Mutations in a minibinder against a bacterial YbjN domain-containing protein

Target sequence: MFGLKETDPRVGRALSQLEVRYEITSNGDYKVIFDLGNGRSQVGFITSRTFEFAESELREVYSIGLRSFGPFNVNVANALLEYNEQLKIGAWGVVKDAQDNYLAILTAKVAANLSGQDLMSVIAAVLKSADEVERELGIGDVF

Starting binder, 64 residues: DESEDARSLAAWLRRQIRKALADGRPSESTLSFFRAIFEAFLDDADDEESKRAFRELYDEFFAQ

Modelled complex:
């Protein structure tokens, strides 16, 4: 049904170097899940696909912070943009999925060949920021 | 001591710290790595359980 999906083993090697467990998605991407304590968990994704920018090969690390059945109201959208001013890495954006849900996604673009420690540092930053947005903005009318 | 969930970030970090200390003095890059993880989770004032867990690890690691 689906076409072939490529999985980039560089990501798996980096995660395995630090004993980080992962799953492979149907798109060939890497999925990591961490329990952050206090009954909360967060999911991060690392793309297998890379892209060129100047002389660098880059990939994305991302997490979903919010989901809404319709467009986010302007106060939530502005809050996401204000969070971007505080981020050390990555940026919040909004995408629409195939079911017309709106997703707030934090995406960091990183070197495709990051070491395990550097990759995990980015993953941790992305997970923390996604967890913070979910906790601060994910209640009530923002669904 | 290793009865925690395999997905626990705190348990994972504790294991990485023990491994690094068992190899002797951690390199500056390893210290920067642990600091980045602590910075991501230690300063979260809205989650006292996670803050406590990472503060305990931070104090244990950097008290040496």
């Amino acid at each position: 049904m689906f076409g072939l999906k490529e999985t980039d083993p560089r990501v798996g090697r980096a995660l395995s170097q630090l004993e980080v467990r992962y799953e492979i998605t149907s798109n060939g991407d890497y999925k990591v899940i961490f329990d952050l304590g206090n009954g909360r968990s967060q999911v991060g994704f690392i793309t297998s696909r890379t892209f060129e920018f100047a002389e660098s090969e880059l990939r994305e690390v991302y997490s979903i912070g919010l989901r809404s059945f319709g467009p986010f109201n302007v106060n939530v959208a502005n809050a996401l943009l204000e969070y971007n001013e505080q981020l050390k890495i990555g940026a919040w954006g909004v995408v629409k999925d195939a079911q017309d849900n709106y997703l707030a996604i934090l995406t960091a673009k990183v070197a495709a060949n990051l070491s395990g420690q550097d990759l995990m540092s980015v993953i941790a930053a992305v997970l923390k920021s996604a967890d913070e947005v979910e906790r601060e903005l994910g209640i009530g009318d923002v669904f | 001591d290793e009865s925690e969930d395999a997905r626990s970030l705190a348990a994972w970090l504790r294991r990485q710290i023990r491994k690094a200390l068992a190899d002797g003095r951690p390199s500056e890059s390893t210290l920067s790595f642990f600091r980045a993880i602590f910075e991501a989770f230690l300063d979260d004032a809205d989650d006292e359980e996670s803050k406590r867990a990472f503060r305990e690890l931070y104090d244990e690691f950097f008290a040496q």

The site combines a target strand, I33 to D35, with a largely nonpolar surface that includes target L18, V20, F34, M120 and A124. The binder's N-terminal loop runs along that strand, and R7 and L9 form main-chain hydrogen bonds with target D35. From binder helix 1, L9 and W12 lie against target F34, while helix 2 sets T30, F33, A40 and F41 along the target helix bearing Q117 and K128.

All structures and binding changes here are computed, and none has been checked by experiment. Each variant is made from, and compared with, the current lead, the best design so far. Residues belong to the binder unless marked as the target's.

1. The predicted binding change for L9N/A36I is a large decrease. In the starting design, L9 rests on target F34 and A36 has no consistent partner. The variant cannot be placed reliably on the target. A polar amide is plausibly a poor substitute for leucine beside an aromatic ring, but this pair cannot tell us which mutation is responsible.

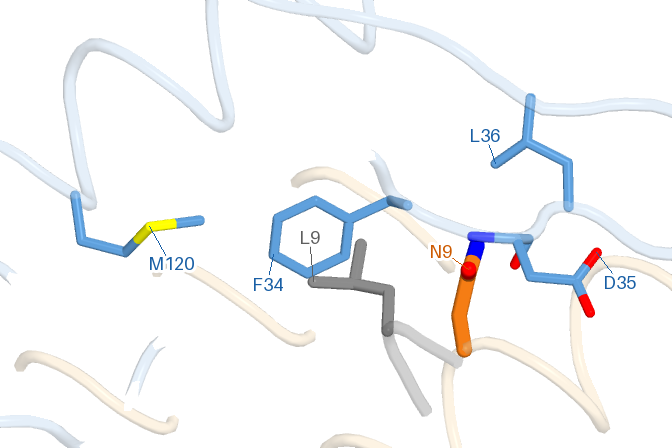
L9N near target F34, D35, L36 and M120, with the old side chain gray, the new one orange and target residues blue. The close-ups each come from a single predicted structure, whose polar contacts are dashed; a bond that most other predictions lack is treated as absent in the text.

2. L9N/A40L amounts to a major predicted setback. A40 originally touches target K128, but with no trustworthy model of the new complex we cannot see what leucine does there. Suspicion falls on L9N, which is shared with variant 1. The starting design remains the current lead.

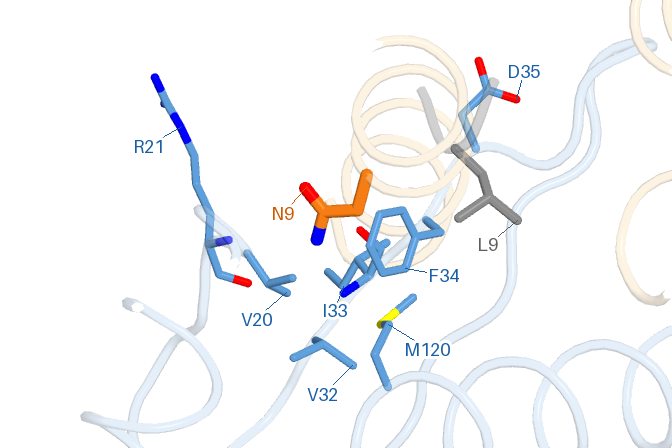
L9N laid onto the earlier pose, near target V20, R21, I33, F34 and D35.

3. The A40L/D44G variant is predicted to bind more strongly. On helix 2, L40 keeps alanine's contact with target K128 and also reaches target A124 and A125, whose small side chains leave room for a larger hydrophobic group. In the following loop, D44 only grazed target K128 and R135, and glycine makes no lasting contact. Fuller packing at position 40 is the likelier explanation, though the mutations are not separated. Both pass into the current lead.

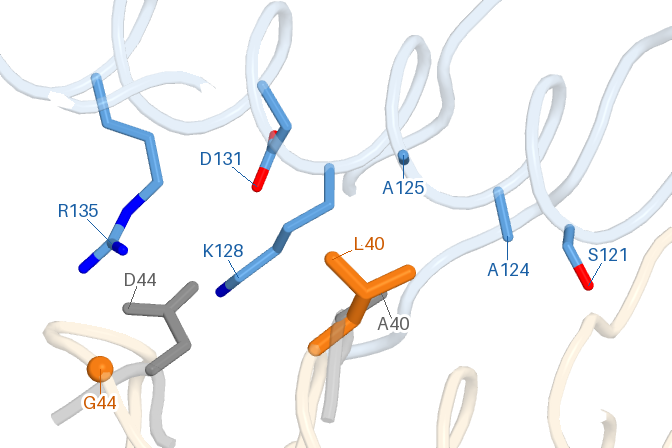
A40L and D44G with target A124, A125, K128 and R135.

4. For D5A/R7Q, the computed change in binding is an increase. Both positions lie in the N-terminal loop. D5 held a negative charge near target D35; alanine removes it and makes a backbone hydrogen bond with target R21. Q7 retains arginine's main-chain pairing with target D35 and extends it to target I33. It also hydrogen bonds to the backbone of target R21 and I33, and lies against target R21 and F34. Nearby, A6 settles onto target I33, although E4 approaches the like charge of target E23. Relieved repulsion and better strand pairing could each contribute, and both mutations are carried forward.

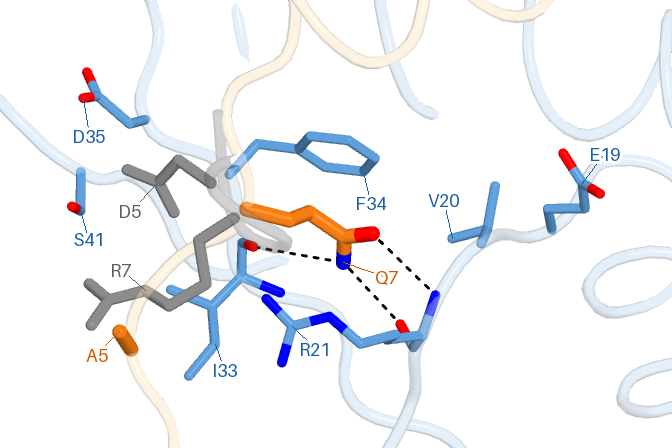
D5A and R7Q with target R21, I33, F34 and D35.

5. L9K/D46E comes out as a severe setback in the prediction. In the current lead, L9 contacts target F34 and L36, while the loop residue D46 forms salt bridges with target K128 and R135. No dependable binding mode emerges for the variant. Lysine brings charge to a hydrophobic contact, which looks more disruptive than lengthening an acid, but either may matter.

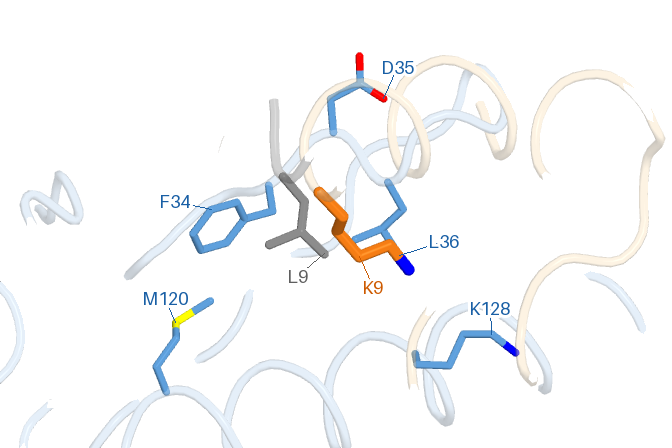
L9K laid onto the earlier pose, near target F34, D35, L36, M120 and K128.

6. The L9N variant is expected to bind much less strongly. Asparagine hydrogen bonds to the backbone of target D35, but leucine's main-chain pairing there and its packing against target F34 and L36 are gone, and the binder sits differently. Here the mutation stands alone, suggesting that a hydrophobic side chain anchors the start of helix 1.

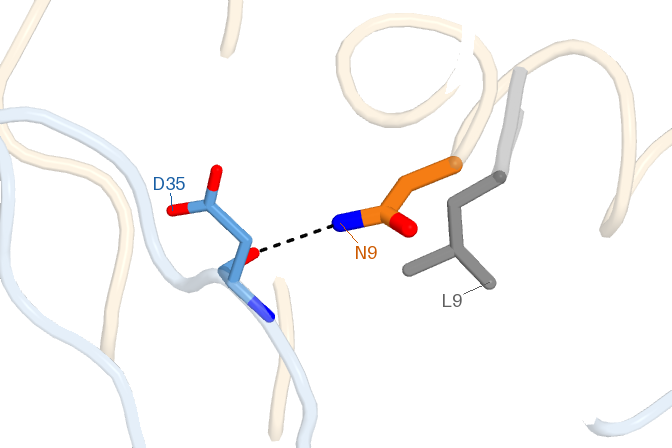
L9N beside target D35, with the old binder laid onto the new pose.

7. Predicted binding is essentially unchanged by L40V. Leucine covers target A124 and A125, whereas valine touches target A125 and K128; elsewhere, Q16 loses its packing against target L18. This patch seems to accept either aliphatic side chain. The current lead keeps L40.

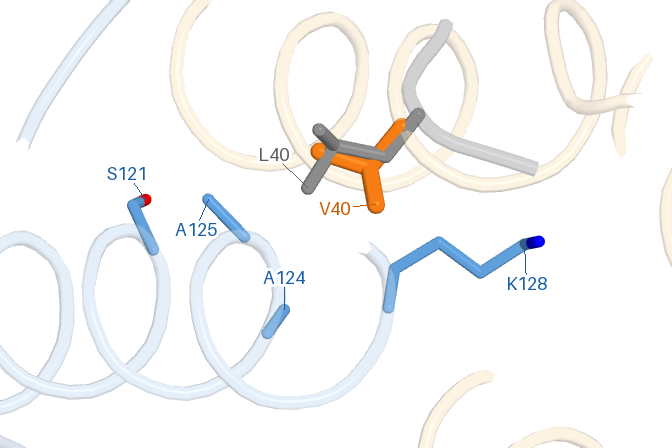
L40V with target S121, A124, A125 and K128.

8. Taken together, Q7R/I37F is a large computed setback. Arginine touches target I33 and still pairs with target D35, but gives up glutamine's hydrogen bonds to target R21 and I33. On helix 2, F37 presses on target M120 and A124, which isoleucine only brushed. The binder shifts, parting A6 from target I33 and F41 from target L36. The loop's lost bonds, the ring's added bulk, or both could be responsible.

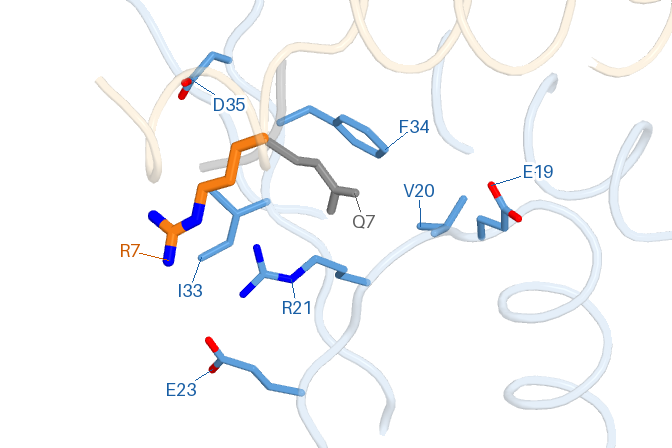
Q7R with target R21, E23, I33, F34 and D35.

9. The W12R/F33Y variant is predicted to bind far more weakly. W12 normally lies among target L18, V20, F34 and M120 and hydrogen bonds to the backbone of target L18, while F33 meets target Q117 and M120. The variant's placement is too uncertain to interpret. Burying arginine in the indole's nonpolar setting is probably costly, though the added tyrosine hydroxyl may also interfere.

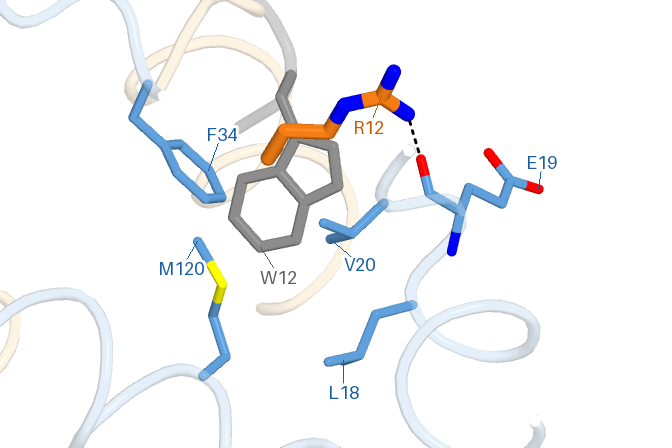
W12R with target L18, E19, V20, F34 and M120.

10. The modelled effect of A36I on binding is an increase. Alanine at this helix 2 position makes no regular contact, and isoleucine just reaches target S121, while Q16 stops packing against target L18. These small changes do not really explain the gain. A36I joins the current lead, and the result points to L9N as the problem in variant 1.

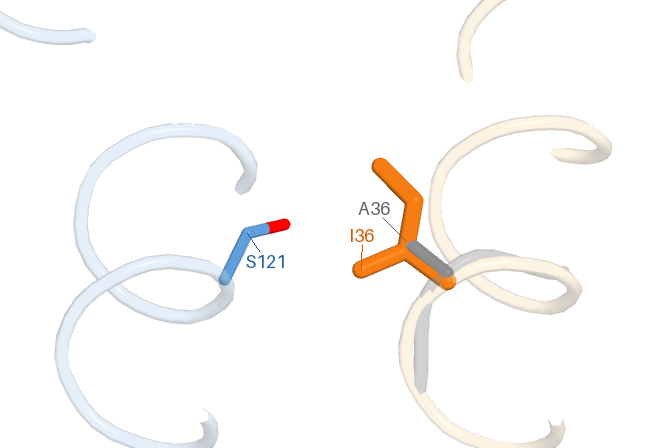
A36I beside target S121.

11. S8A/L57I is, by prediction, a major setback. S8 in the N-terminal loop only skims target F34 and D35, and L57 on helix 3 has no persistent contact, yet the variant finds no convincing position on the target. The contacts offer little explanation; an effect on loop conformation or the binder's own fold is possible.

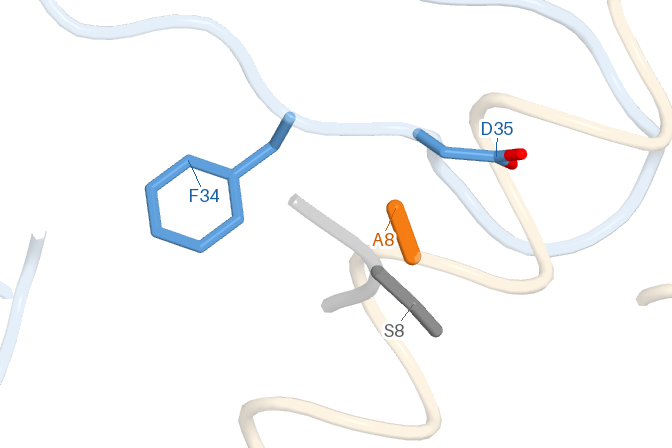
S8A laid onto the earlier pose, beside target F34 and D35.

12. The Q16L/D23E variant is expected to bind less strongly. On helix 1, Q16 hydrogen bonds to the backbone of target L18, and leucine trades that for packing against target L18 and E19. Neither acid at position 23 engages the target. New contacts appear, including a salt bridge from R15 to target E19, but W12 no longer packs against target L18, F33 leaves target S121, and D46 loses target K128. The exchange appears unfavorable overall.

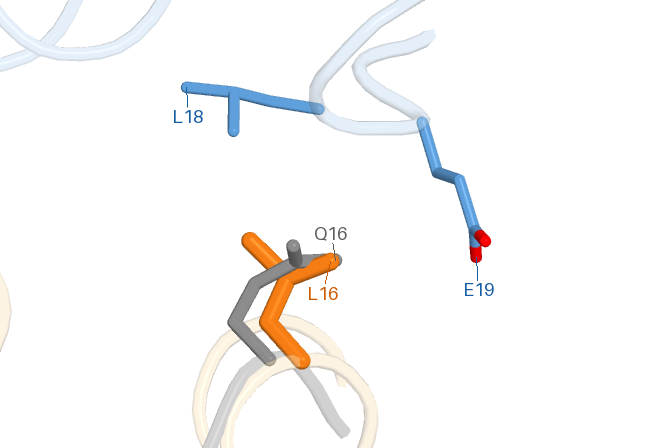
Q16L beside target L18 and E19.

13. Computed binding falls sharply with S8A/L9N. The mutations replace the serine lightly touching target F34 and D35 and the leucine seated on target F34, and no reliable complex results. L9N was damaging enough alone that this says little about S8A.

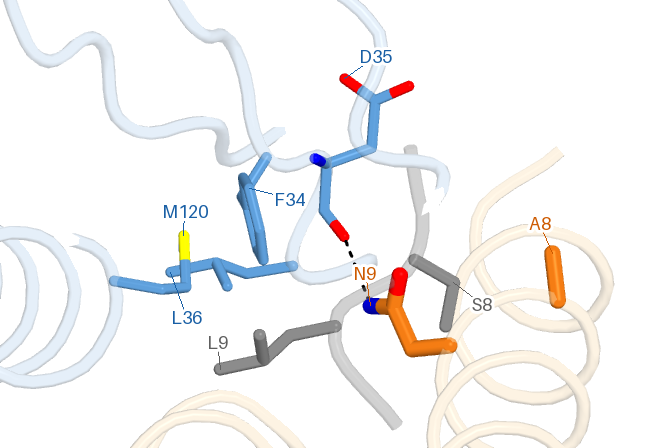
S8A and L9N with target F34, D35, L36 and M120.

14. The prediction for S8A/Q16L is a large setback. Leucine cannot supply glutamine's side-chain hydrogen bond to target L18, and the model is too uncertain to show what replaces it. Every variant containing S8A has lacked a well-defined pose, hinting that serine matters more than its light contacts suggest, although none isolates it.

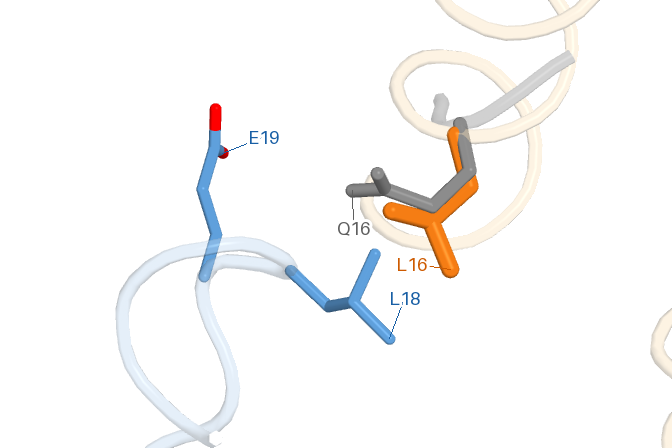
Q16L with target L18 and E19.

15. The Q16L/P26L variant is modelled as binding much less strongly. L16 touches target L18 without the hydrogen bond, and W12, F33 and D46 lose the same contacts as in variant 12. Position 26 has no stable target contact before or after. Proline may help shape the loop between helices 1 and 2, which could account for the larger drop.

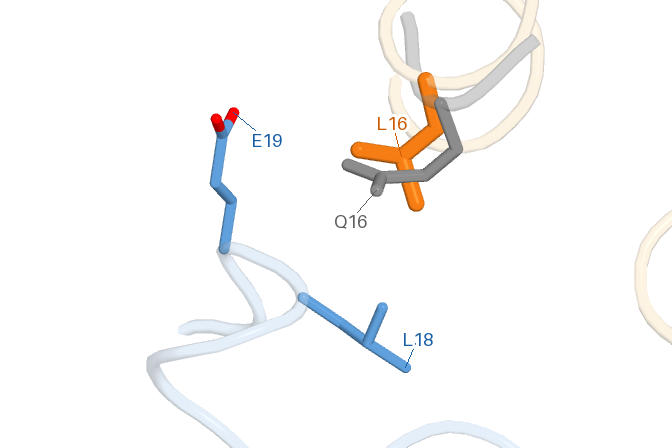
Q16L next to target L18 and E19.

16. For L9N in the current lead, the predicted change is a large decrease in binding. Asparagine again bonds to the backbone of target D35 while losing the main-chain pairing and the contact with target F34. The binder moves, and Q7 loses its hydrogen bonds to target R21 and I33. New contacts from R15, Q16 and K19 apparently do not compensate, so L9 may also hold the preceding loop in register.

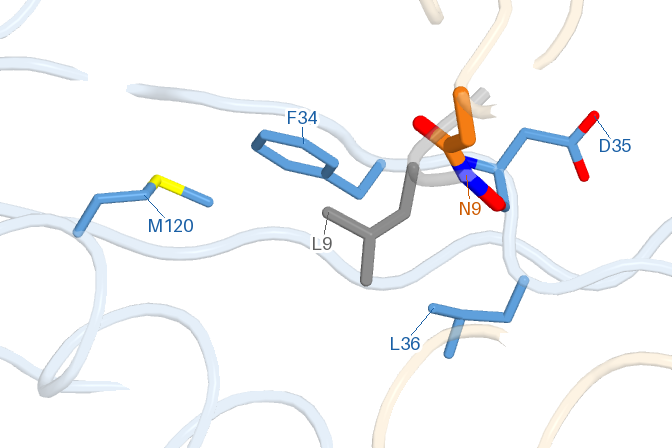
L9N with target F34, D35, L36 and M120.

17. Q16L alone is a predicted setback. Packing against target L18 replaces the hydrogen bond to its backbone. R15 gains a salt bridge to target E19 and L40 reaches target K128, but the losses at W12, F33 and D46 recur and can now be traced to Q16L. Glutamine's directional bond probably helps set the binder's position across the site.

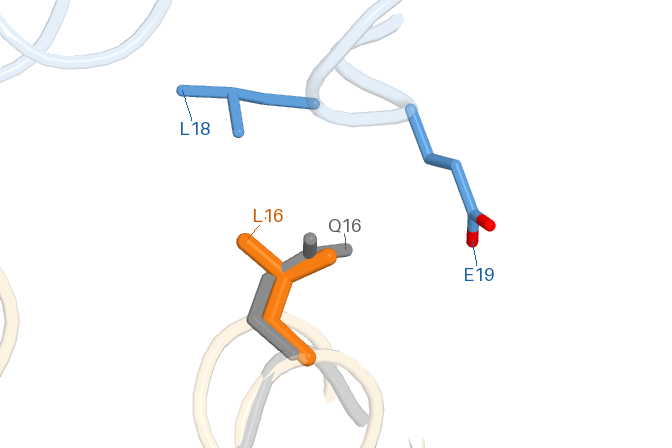
Q16L alongside target L18 and E19.

The best design overall is variant 10, carrying D5A/R7Q/A36I/A40L/D44G. It is predicted to bind far better than the start, with a confidently modelled interface.

Final sequence: DESEAAQSLAAWLRRQIRKALADGRPSESTLSFFRIIFELFLDGADDEESKRAFRELYDEFFAQ

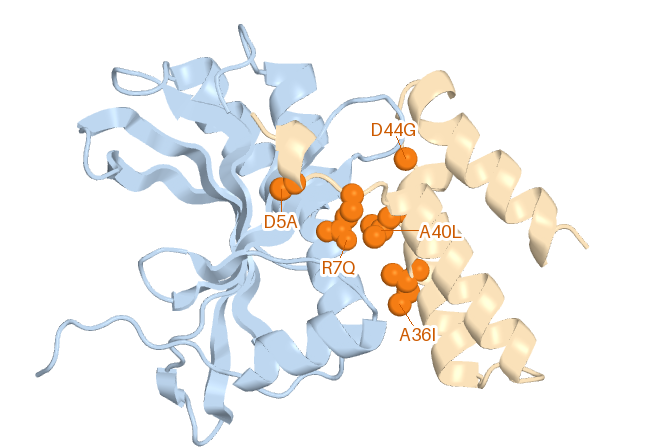
The final complex, with the target pale blue, the binder pale orange and side chains that differ from the start as orange spheres.

The predictions favor a binder that pairs its backbone with target I33 and D35 and covers the adjoining nonpolar surface. Leucine at 9 is the clearest preference, with tryptophan at 12 and phenylalanine at 33 supported only jointly. Glutamine at 16 supplies a hydrogen bond to the target backbone, as does glutamine at 7, which is favored together with alanine at 5. Helix 2 does well with isoleucine at 36 and either leucine or valine at 40, modelled with glycine at 44. In the final complex, the acids D46 and D47 complement target K128, R135 and R40, though their contribution is not isolated.

The predictions argue against asparagine at 9 and leucine at 16. On the weaker evidence of paired mutations, they also discourage positive charge at 9 or 12, arginine at 7 combined with phenylalanine at 37, and replacing S8 or P26.